The target is a DUF4258 domain-containing protein from Gemmatimonadota: MCRVWVPGKPPGHQAKARSCSNIERSAPAGSWIVERPGRDRRVVHVRVVDERRPGVVVRMRVYELRDGKLIREG

The starting binder is a 118-residue nanobody: QVQLQESGGGLVQAGGSLRLSCAASGSTFSDNSMGWYRQAPGKEREFVAAISYNGRANYADSVKGRFTISRDNAKNTVYLQMNSLKPEDTAVYYCAVWNFLTSYTYYWGQGTQVTVSS

A model of the two together, with the target as the first chain:
Amino acid sequence: MCRVWVPGKPPGHQAKARSCSNIERSAPAGSWIVERPGRDRRVVHVRVVDERRPGVVVRMRVYELRDGKLIREG
Amino acid sequence: QVQLQESGGGLVQAGGSLRLSCAASGSTFSDNSMGWYRQAPGKEREFVAAISYNGRANYADSVKGRFTISRDNAKNTVYLQMNSLKPEDTAVYYCAVWNFLTSYTYYWGQGTQVTVSS
């Protein structure tokens, strides 16, 4: 399950989780695609969408679920 | 743990202005957003404005053009400039901080009263 997260919007105004398949096609410029934990249940994977180009992933990050600490960026 | 302290509320006549501040202390999460909600007696708490860590602002329709949100990341402080105040803006205003892991990072302040007299 993935969801599109728009920085600056409150939690109640964010999209609900959905299938990760082709989710980039619905991701606005400047959004994050947040994937729920998989095999490593301690981490959350995030695809960062370009600030100007909808659906274009420009960065991938791994965050610790418990405290939101950025672990890795690639 | 995050603590939020609002300030700047008070009594003001309609058409007037107030500036609210909210300072966050403790361990805030990276890439946080900060914002303001308000609650009038007998009503549900409603969204007012929010700003992302990088400065992207969002406003409720009822306050667009009258309220401006800003932040100082070095001070972990968010500001709400409220102009052209109306009696309908009367409420307790609450500061909040969150990030993309909302269920784990959502914190509220104690609130500050804003009263707009006609």

The site combines target strands bearing Trp5, Trp32, Val34, Val46 and Tyr63 with two loop regions, one around Pro7 to Pro10 and another from Leu65 to Leu70. Numbering runs sequentially along each chain, without an antibody scheme. All structures and binding effects here come from computation rather than experiment. Each variant is built from, and compared with, the best design so far, called the reference.

## Asparagine at 100

What does Phe100→Asn do to a CDR3 residue that nestles among the target's Trp5, Trp32, Val34, Val46 and Tyr63 and makes a backbone hydrogen bond to its Arg3? The mutation is predicted to weaken binding. The variant cannot be placed reliably on the target, but a small polar amide is probably a poor match for such hydrophobic surroundings.

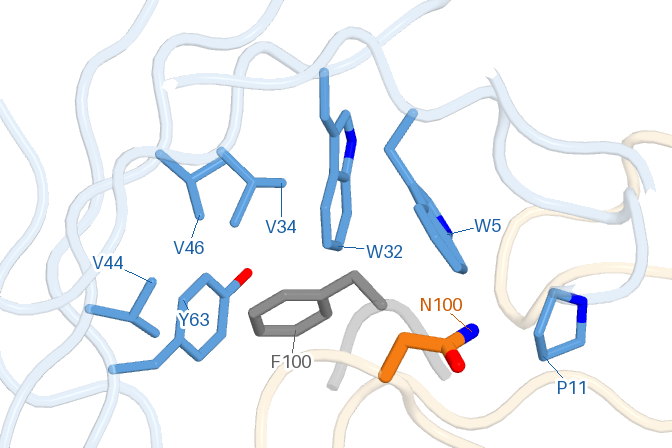
Phe100→Asn, with the old side chain in gray, the new one in orange, and target residues including Trp5, Trp32 and Tyr63 in blue. These views use one predicted model apiece and draw its polar contacts as dashes; the text goes by what most predictions agree on, which may be fewer bonds.

## Glycine at 52

Ser52 in CDR2 rests against the target's Pro7, so what follows from Ser52→Gly? It is predicted to be tolerated, with about the same affinity, and the reference stays. Glycine only grazes the target's Pro7 and Gly8, and binder Trp98 loses contact with target Trp5. The serine side chain appears to contribute little.

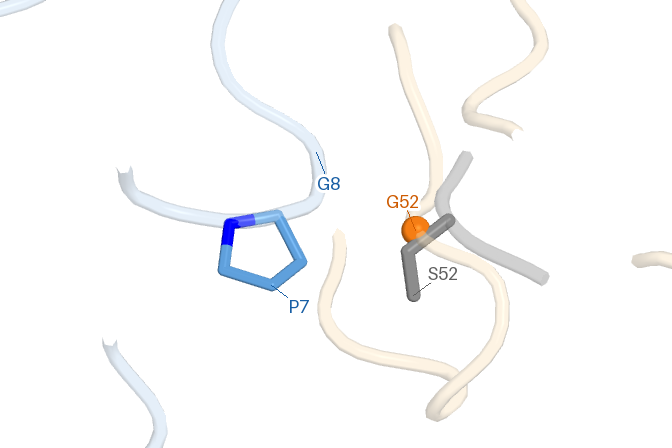
Ser52→Gly beside the target's Pro7 and Gly8.

## Threonine at 50

How does Ala50→Thr fare at a CDR2 position that just brushes the target's Gly8? This variant is a poorer predicted binder. No dependable bound structure emerges, though the branched side chain may need more room than the target loop leaves.

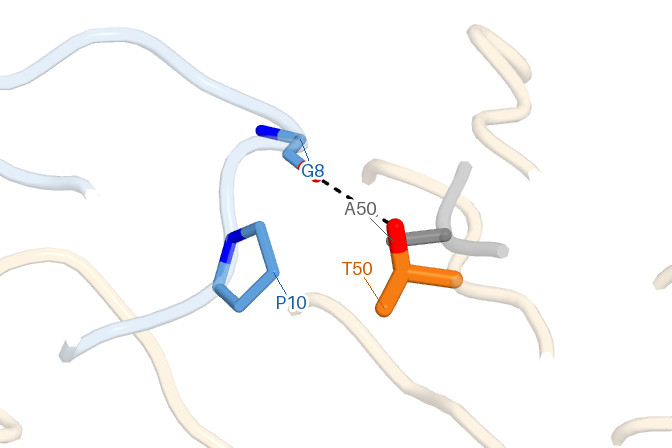
Ala50→Thr near the target's Gly8 and Pro10.

## Aspartate at 32, arginine at 54

What comes of Asn32→Asp + Asn54→Arg, which replace CDR1 and CDR2 residues that have no lasting contact with the target? The pair is expected to enhance affinity and enters the reference.

Asp32 still has no steady partner, while Arg54 lies near the target's like-charged Arg61. Binder Trp98 gains contact with target Lys9, and binder Leu101 leaves target Leu65. These contacts do not readily explain the gain, and neither mutation can be credited alone.

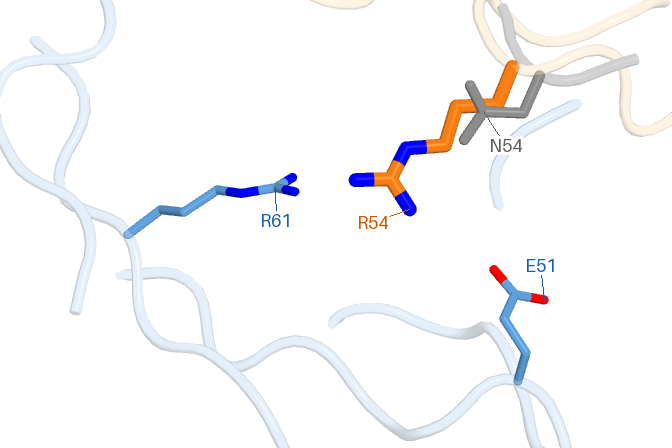
Asn54→Arg with the target's Glu51 and Arg61.

## Phenylalanine at 56

Arg56 in CDR2 forms a salt bridge with the target's Glu51. What does Arg56→Phe do? It is predicted to destabilize the complex. The ring only skims the target's Pro7 and Gly8, while the binder's Asn58 and Phe100 lose their links to target Lys9 and Arg3, respectively. Binder Arg54 takes over the salt bridge, apparently without making up the loss.

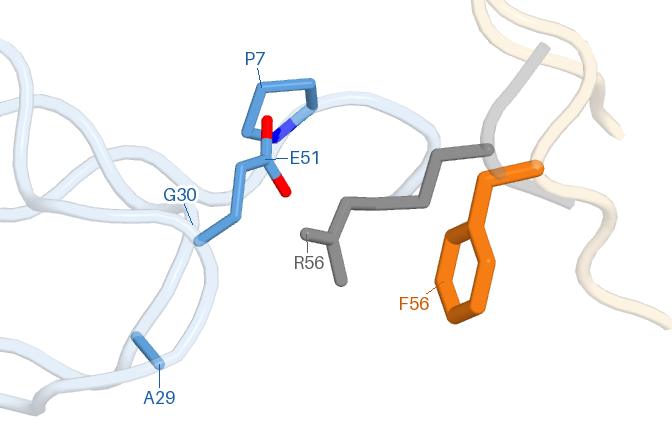
Arg56→Phe among the target's Pro7, Ala29, Gly30 and Glu51.

## Leucine at 50

What happens when Ala50→Leu enlarges the binder residue lying at the edge of the target's Gly8? Affinity is expected to fall sharply, and the modelled placement is uncertain. Together with the threonine result, this suggests a tight space where added bulk is costly, whether polar or hydrophobic.

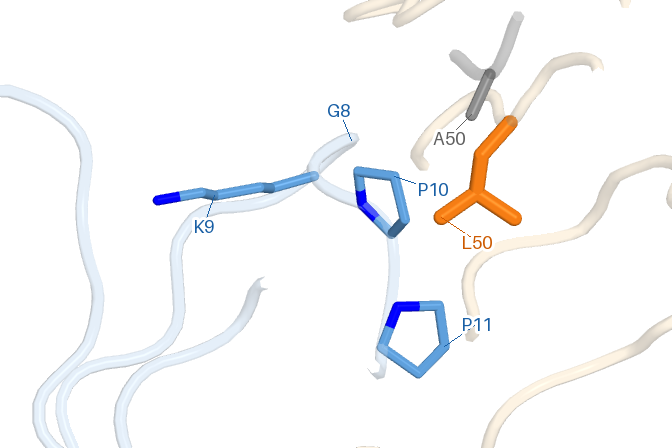
Ala50→Leu beside the target's Gly8, Lys9, Pro10 and Pro11.

## Leucines at 52 and 100

How does the binder respond to Ser52→Leu + Phe100→Leu, which alter its contacts with the target's Pro7 and the hydrophobic patch around Trp32? The pair is predicted to be very damaging. No trustworthy complex is available to inspect. Leucine might crowd the loop at one position and underfill the patch at the other, but the effects cannot be separated.

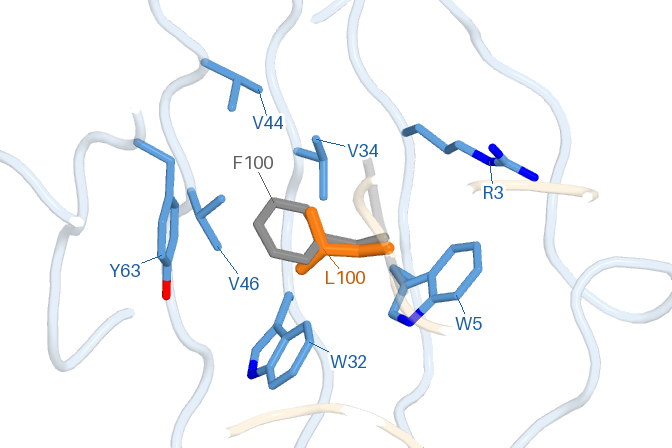
Phe100→Leu with target residues including Trp5, Trp32, Val46 and Tyr63.

## Methionine at 29, leucine at 100

Phe29 in CDR1 leans on the target's Asp67, and binder Phe100 fills the hydrophobic patch. What about Phe29→Met + Phe100→Leu? This combination is expected to reduce affinity.

Met29 meets the target's Gly68. Leu100 keeps the target's Trp5, Trp32 and Val34 but loses Val46, Tyr63 and the hydrogen bond to Arg3. That fits the idea that leucine covers less of the patch than an aromatic ring, although Met29 may share the blame.

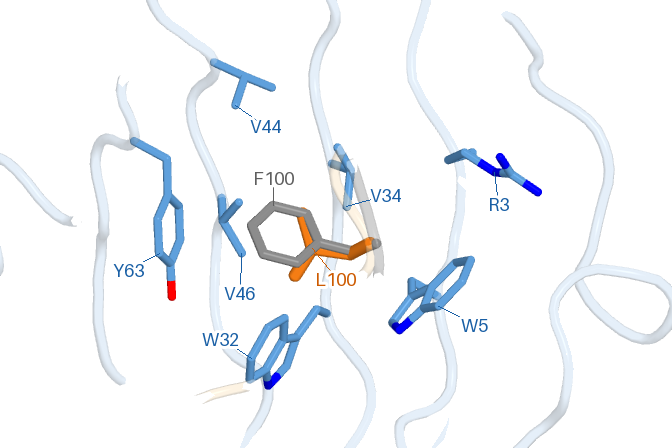
Phe100→Leu amid target residues including Arg3, Trp5, Trp32 and Val34.

## Proline at 103

What is the effect of Ser103→Pro, where the CDR3 serine hydrogen-bonds to the target's Arg3 and touches its Trp5? The mutation is predicted to strengthen binding and is carried forward.

Proline keeps the Trp5 contact and gives up the hydrogen bond. In CDR1, Ser30 gains contact with target Tyr63 and a backbone-to-backbone hydrogen bond with target Gly68. Because proline restricts the backbone, it may hold CDR3 in a shape that suits the site.

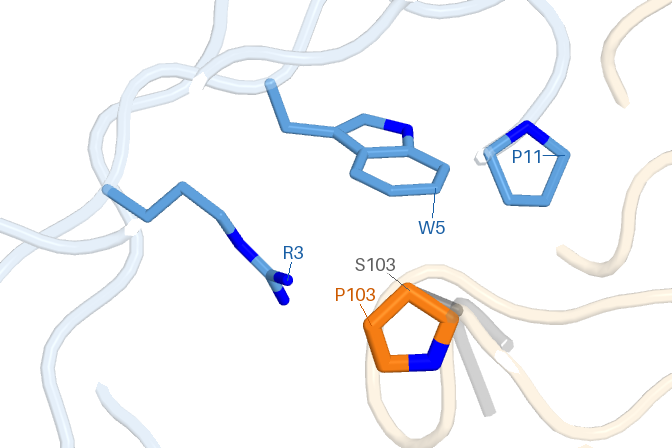
Ser103→Pro near the target's Arg3, Trp5 and Pro11.

## Glycine at 103

With the binder's proline now lying against the target's Trp5, what does Pro103→Gly do? The result is a poorer predicted binder, so proline stays.

Glycine makes only glancing contact with the target's Arg3, Trp5 and Pro11. Binder Ser33 gains a hydrogen bond to the backbone of target Gly8, but the binder's Phe29 and Ser30 lose packing against target Asp67, Gly68 and Tyr63. A more flexible loop with less contact surface is a plausible cause.

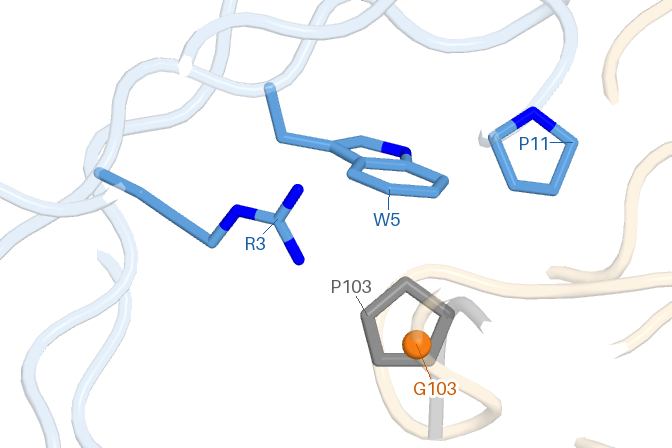
Pro103→Gly near the target's Arg3, Trp5 and Pro11.

## Glutamate at 100

What if Phe100→Glu replaces the binder ring that sits among the target's tryptophans, valines and Tyr63? It is predicted to weaken binding severely, leaving no convincing bound arrangement. Burying a charge is probably costly here, and every variant that removes this ring has fallen behind its reference.

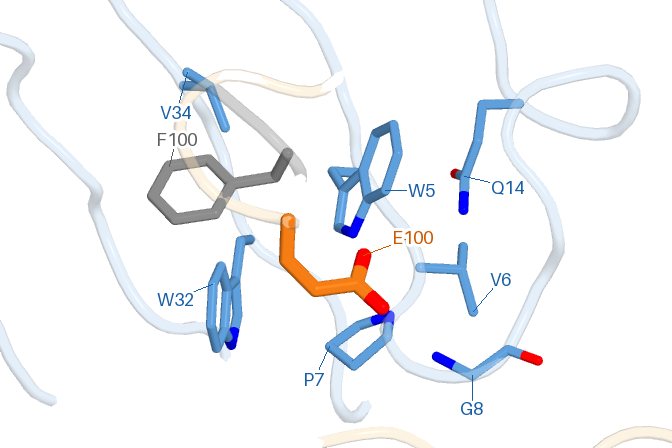
Phe100→Glu, laid onto the earlier design's pose, with target residues including Trp5, Trp32 and Val34.

## Arginine at 102

Thr102 in CDR3 has no consistent partner on the target. How does Thr102→Arg fare? It is predicted to stabilize the complex, and this variant becomes the reference.

Arginine hydrogen-bonds to the backbone of the target's Leu65 and Arg66, and binder Tyr104 gains a hydrogen bond to target Arg3. The long side chain likely carries its donor groups to carbonyls that threonine cannot reach.

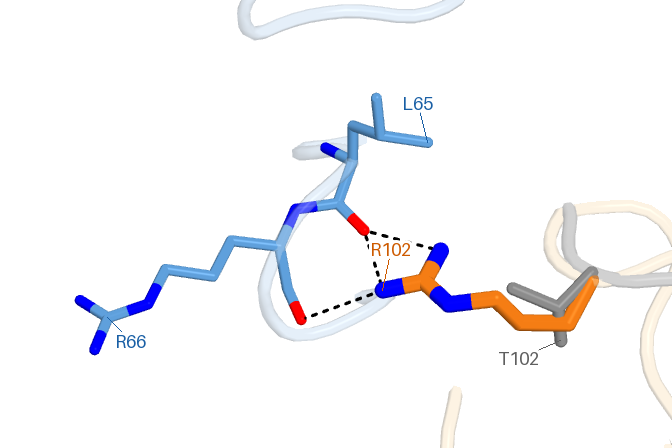
Thr102→Arg with the target's Leu65 and Arg66.

## Phenylalanine at 56 in a new background

In the current reference, Arg56 lies along the target's Pro7 as well as pairing with its Glu51. What does Arg56→Phe do here? It is expected to reduce affinity greatly.

The ring makes only faint contact with the target's Pro7, Gly8 and Glu51. Binder Ser30 also loses its packing against target Tyr63 and hydrogen bonds to target Gly68 and Leu70. Both tests suggest that this salt bridge helps seat the whole binder.

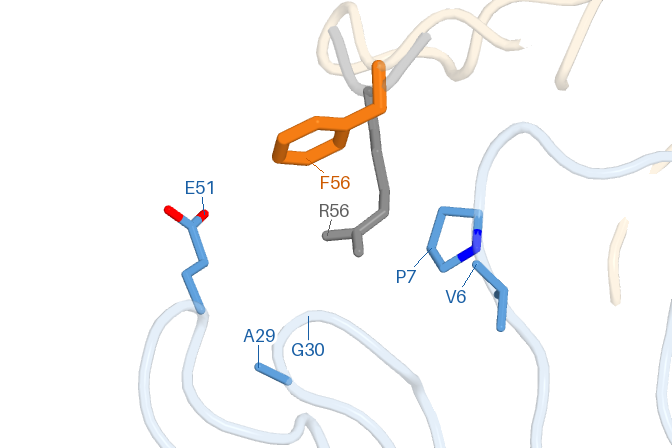
Arg56→Phe with target residues including Pro7, Gly30 and Glu51.

## Threonine at 33, histidine at 105

Ser33 in CDR1 lightly brushes the target's Gly8, while Thr105 in CDR3 makes no sustained contact. What results from Ser33→Thr + Thr105→His? The pair is predicted to be advantageous, and both mutations are kept.

Neither new residue engages the target more than its predecessor. Binder Pro103 gains target Pro11, while the binder's Phe47 and Trp98 lose target His13 and Lys9, respectively. The contacts offer no clear explanation, and either mutation could be responsible.

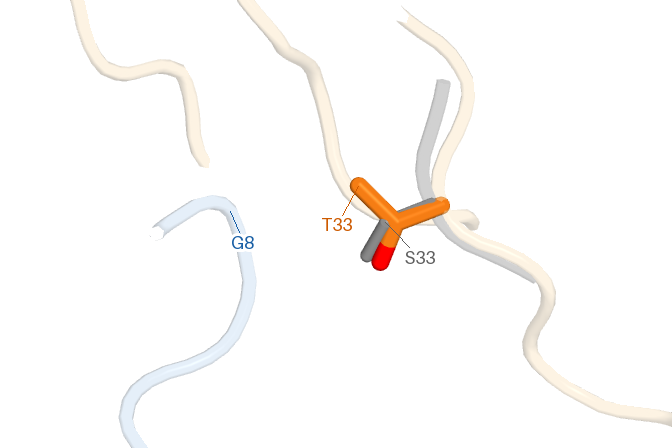
Ser33→Thr beside the target's Gly8.

## Valine at 101, tyrosine at 102

In CDR3, Leu101 touches the target's Val44, Tyr63 and Gly68, and Arg102 bonds to the target backbone at Leu65 and Arg66. What does Leu101→Val + Arg102→Tyr produce? A much poorer predicted binder.

Val101 trades the leucine's contacts for a backbone hydrogen bond to target Arg36. Tyr102 lies against the target's Arg36 and Leu65, keeping only the hydrogen bond to Leu65, and binder Ser30 loses one to target Gly68. The new contacts seem not to repay the old, though each mutation's share is unknown.

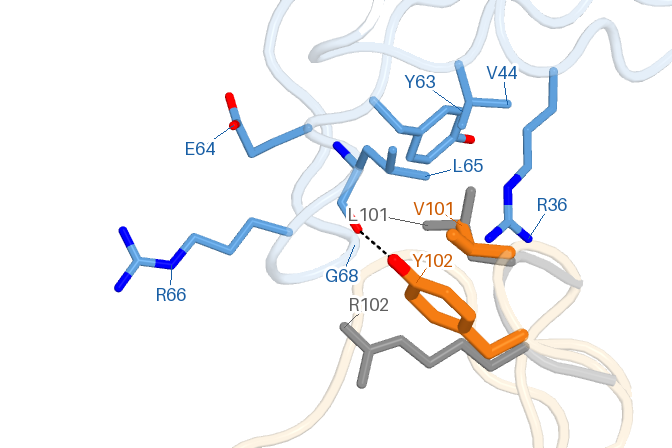
Leu101→Val + Arg102→Tyr with target residues including Arg36, Val44, Tyr63, Leu65 and Arg66.

## Asparagine at 52, arginine at 104

Binder Ser52 meets the target's Pro7, while Tyr104 in CDR3 covers the target's Pro11 and Gly12 and hydrogen-bonds to the Pro11 backbone. How does Ser52→Asn + Tyr104→Arg turn out? It is predicted to destabilize the complex substantially.

Asn52 finds no stable contact, and Arg104 sits near the target's Arg3. The binder's Trp98 and Pro103 gain contacts, but its Thr28 and Ser30 lose some. Charge repulsion and the missing tyrosine ring may both matter, as may the larger residue at 52.

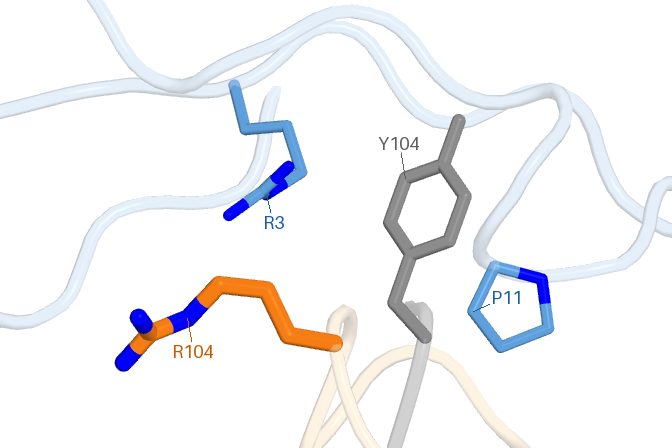
Tyr104→Arg, with the old binder laid onto the new pose, near the target's Arg3 and Pro11.

## Isoleucine at 58

What does Asn58→Ile do where CDR2 rests on the target's Lys9? It is predicted to weaken binding. Isoleucine touches both Gly8 and Lys9 of the target, and binder Thr33 also settles against that glycine, but binder Arg56 loses contact with target Pro7 and Gly30. The branched side chain may gain its local fit at the expense of its neighbor.

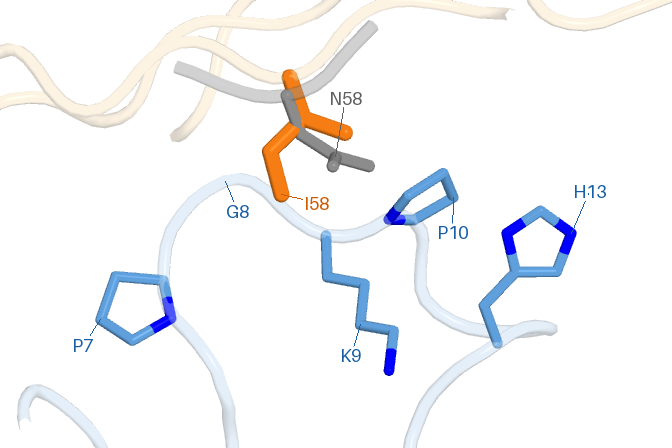
Asn58→Ile with target residues including Pro7, Gly8, Lys9 and Pro10.

## The best design and what the target wants

The best design carries Asn32→Asp + Ser33→Thr + Asn54→Arg + Thr102→Arg + Ser103→Pro + Thr105→His. It is a far better predicted binder than the start, with a confidently modelled interface.

Its sequence is: QVQLQESGGGLVQAGGSLRLSCAASGSTFSDDTMGWYRQAPGKEREFVAAISYRGRANYADSVKGRFTISRDNAKNTVYLQMNSLKPEDTAVYYCAVWNFLRPYHYYWGQGTQVTVSS

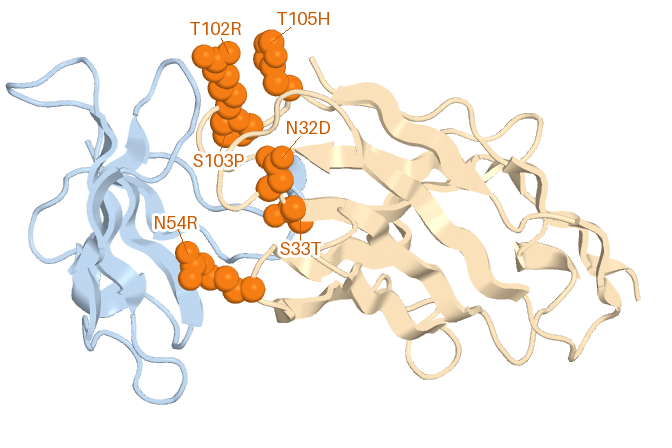
The whole final complex, with the target in pale blue, the binder in pale orange and the side chains that differ from the start as orange spheres.

The predictions favor a CDR3 anchored by Phe100 in the target's patch of Trp5, Trp32, Val34, Val46 and Tyr63. Next to it, they favor a long hydrogen-bond donor, Arg102, reaching the target backbone, and a rigid Pro103 against target Trp5. These are the two gains traced to single mutations. The binder's hydrophobic Leu101 and aromatic Tyr104 also look worth keeping, although each is changed only as part of a pair.

In CDR2, the predictions favor Arg56 paired with target Glu51, small residues at 50 and probably 52, and asparagine over isoleucine at 58. In CDR1, Ser30 holds the target loop around Gly68, and its contacts erode in several poorer variants. The binder's Asp31, Trp98 and Tyr106 also line the modelled interface, but their preferences are untested.

The predictions argue against replacing the ring at binder position 100 with a polar, charged or smaller side chain, adding bulk at 50, trading the charge at 56 for a ring, or loosening 103 with glycine. More tentatively, they discourage a positive charge at 104, close to the target's Arg3.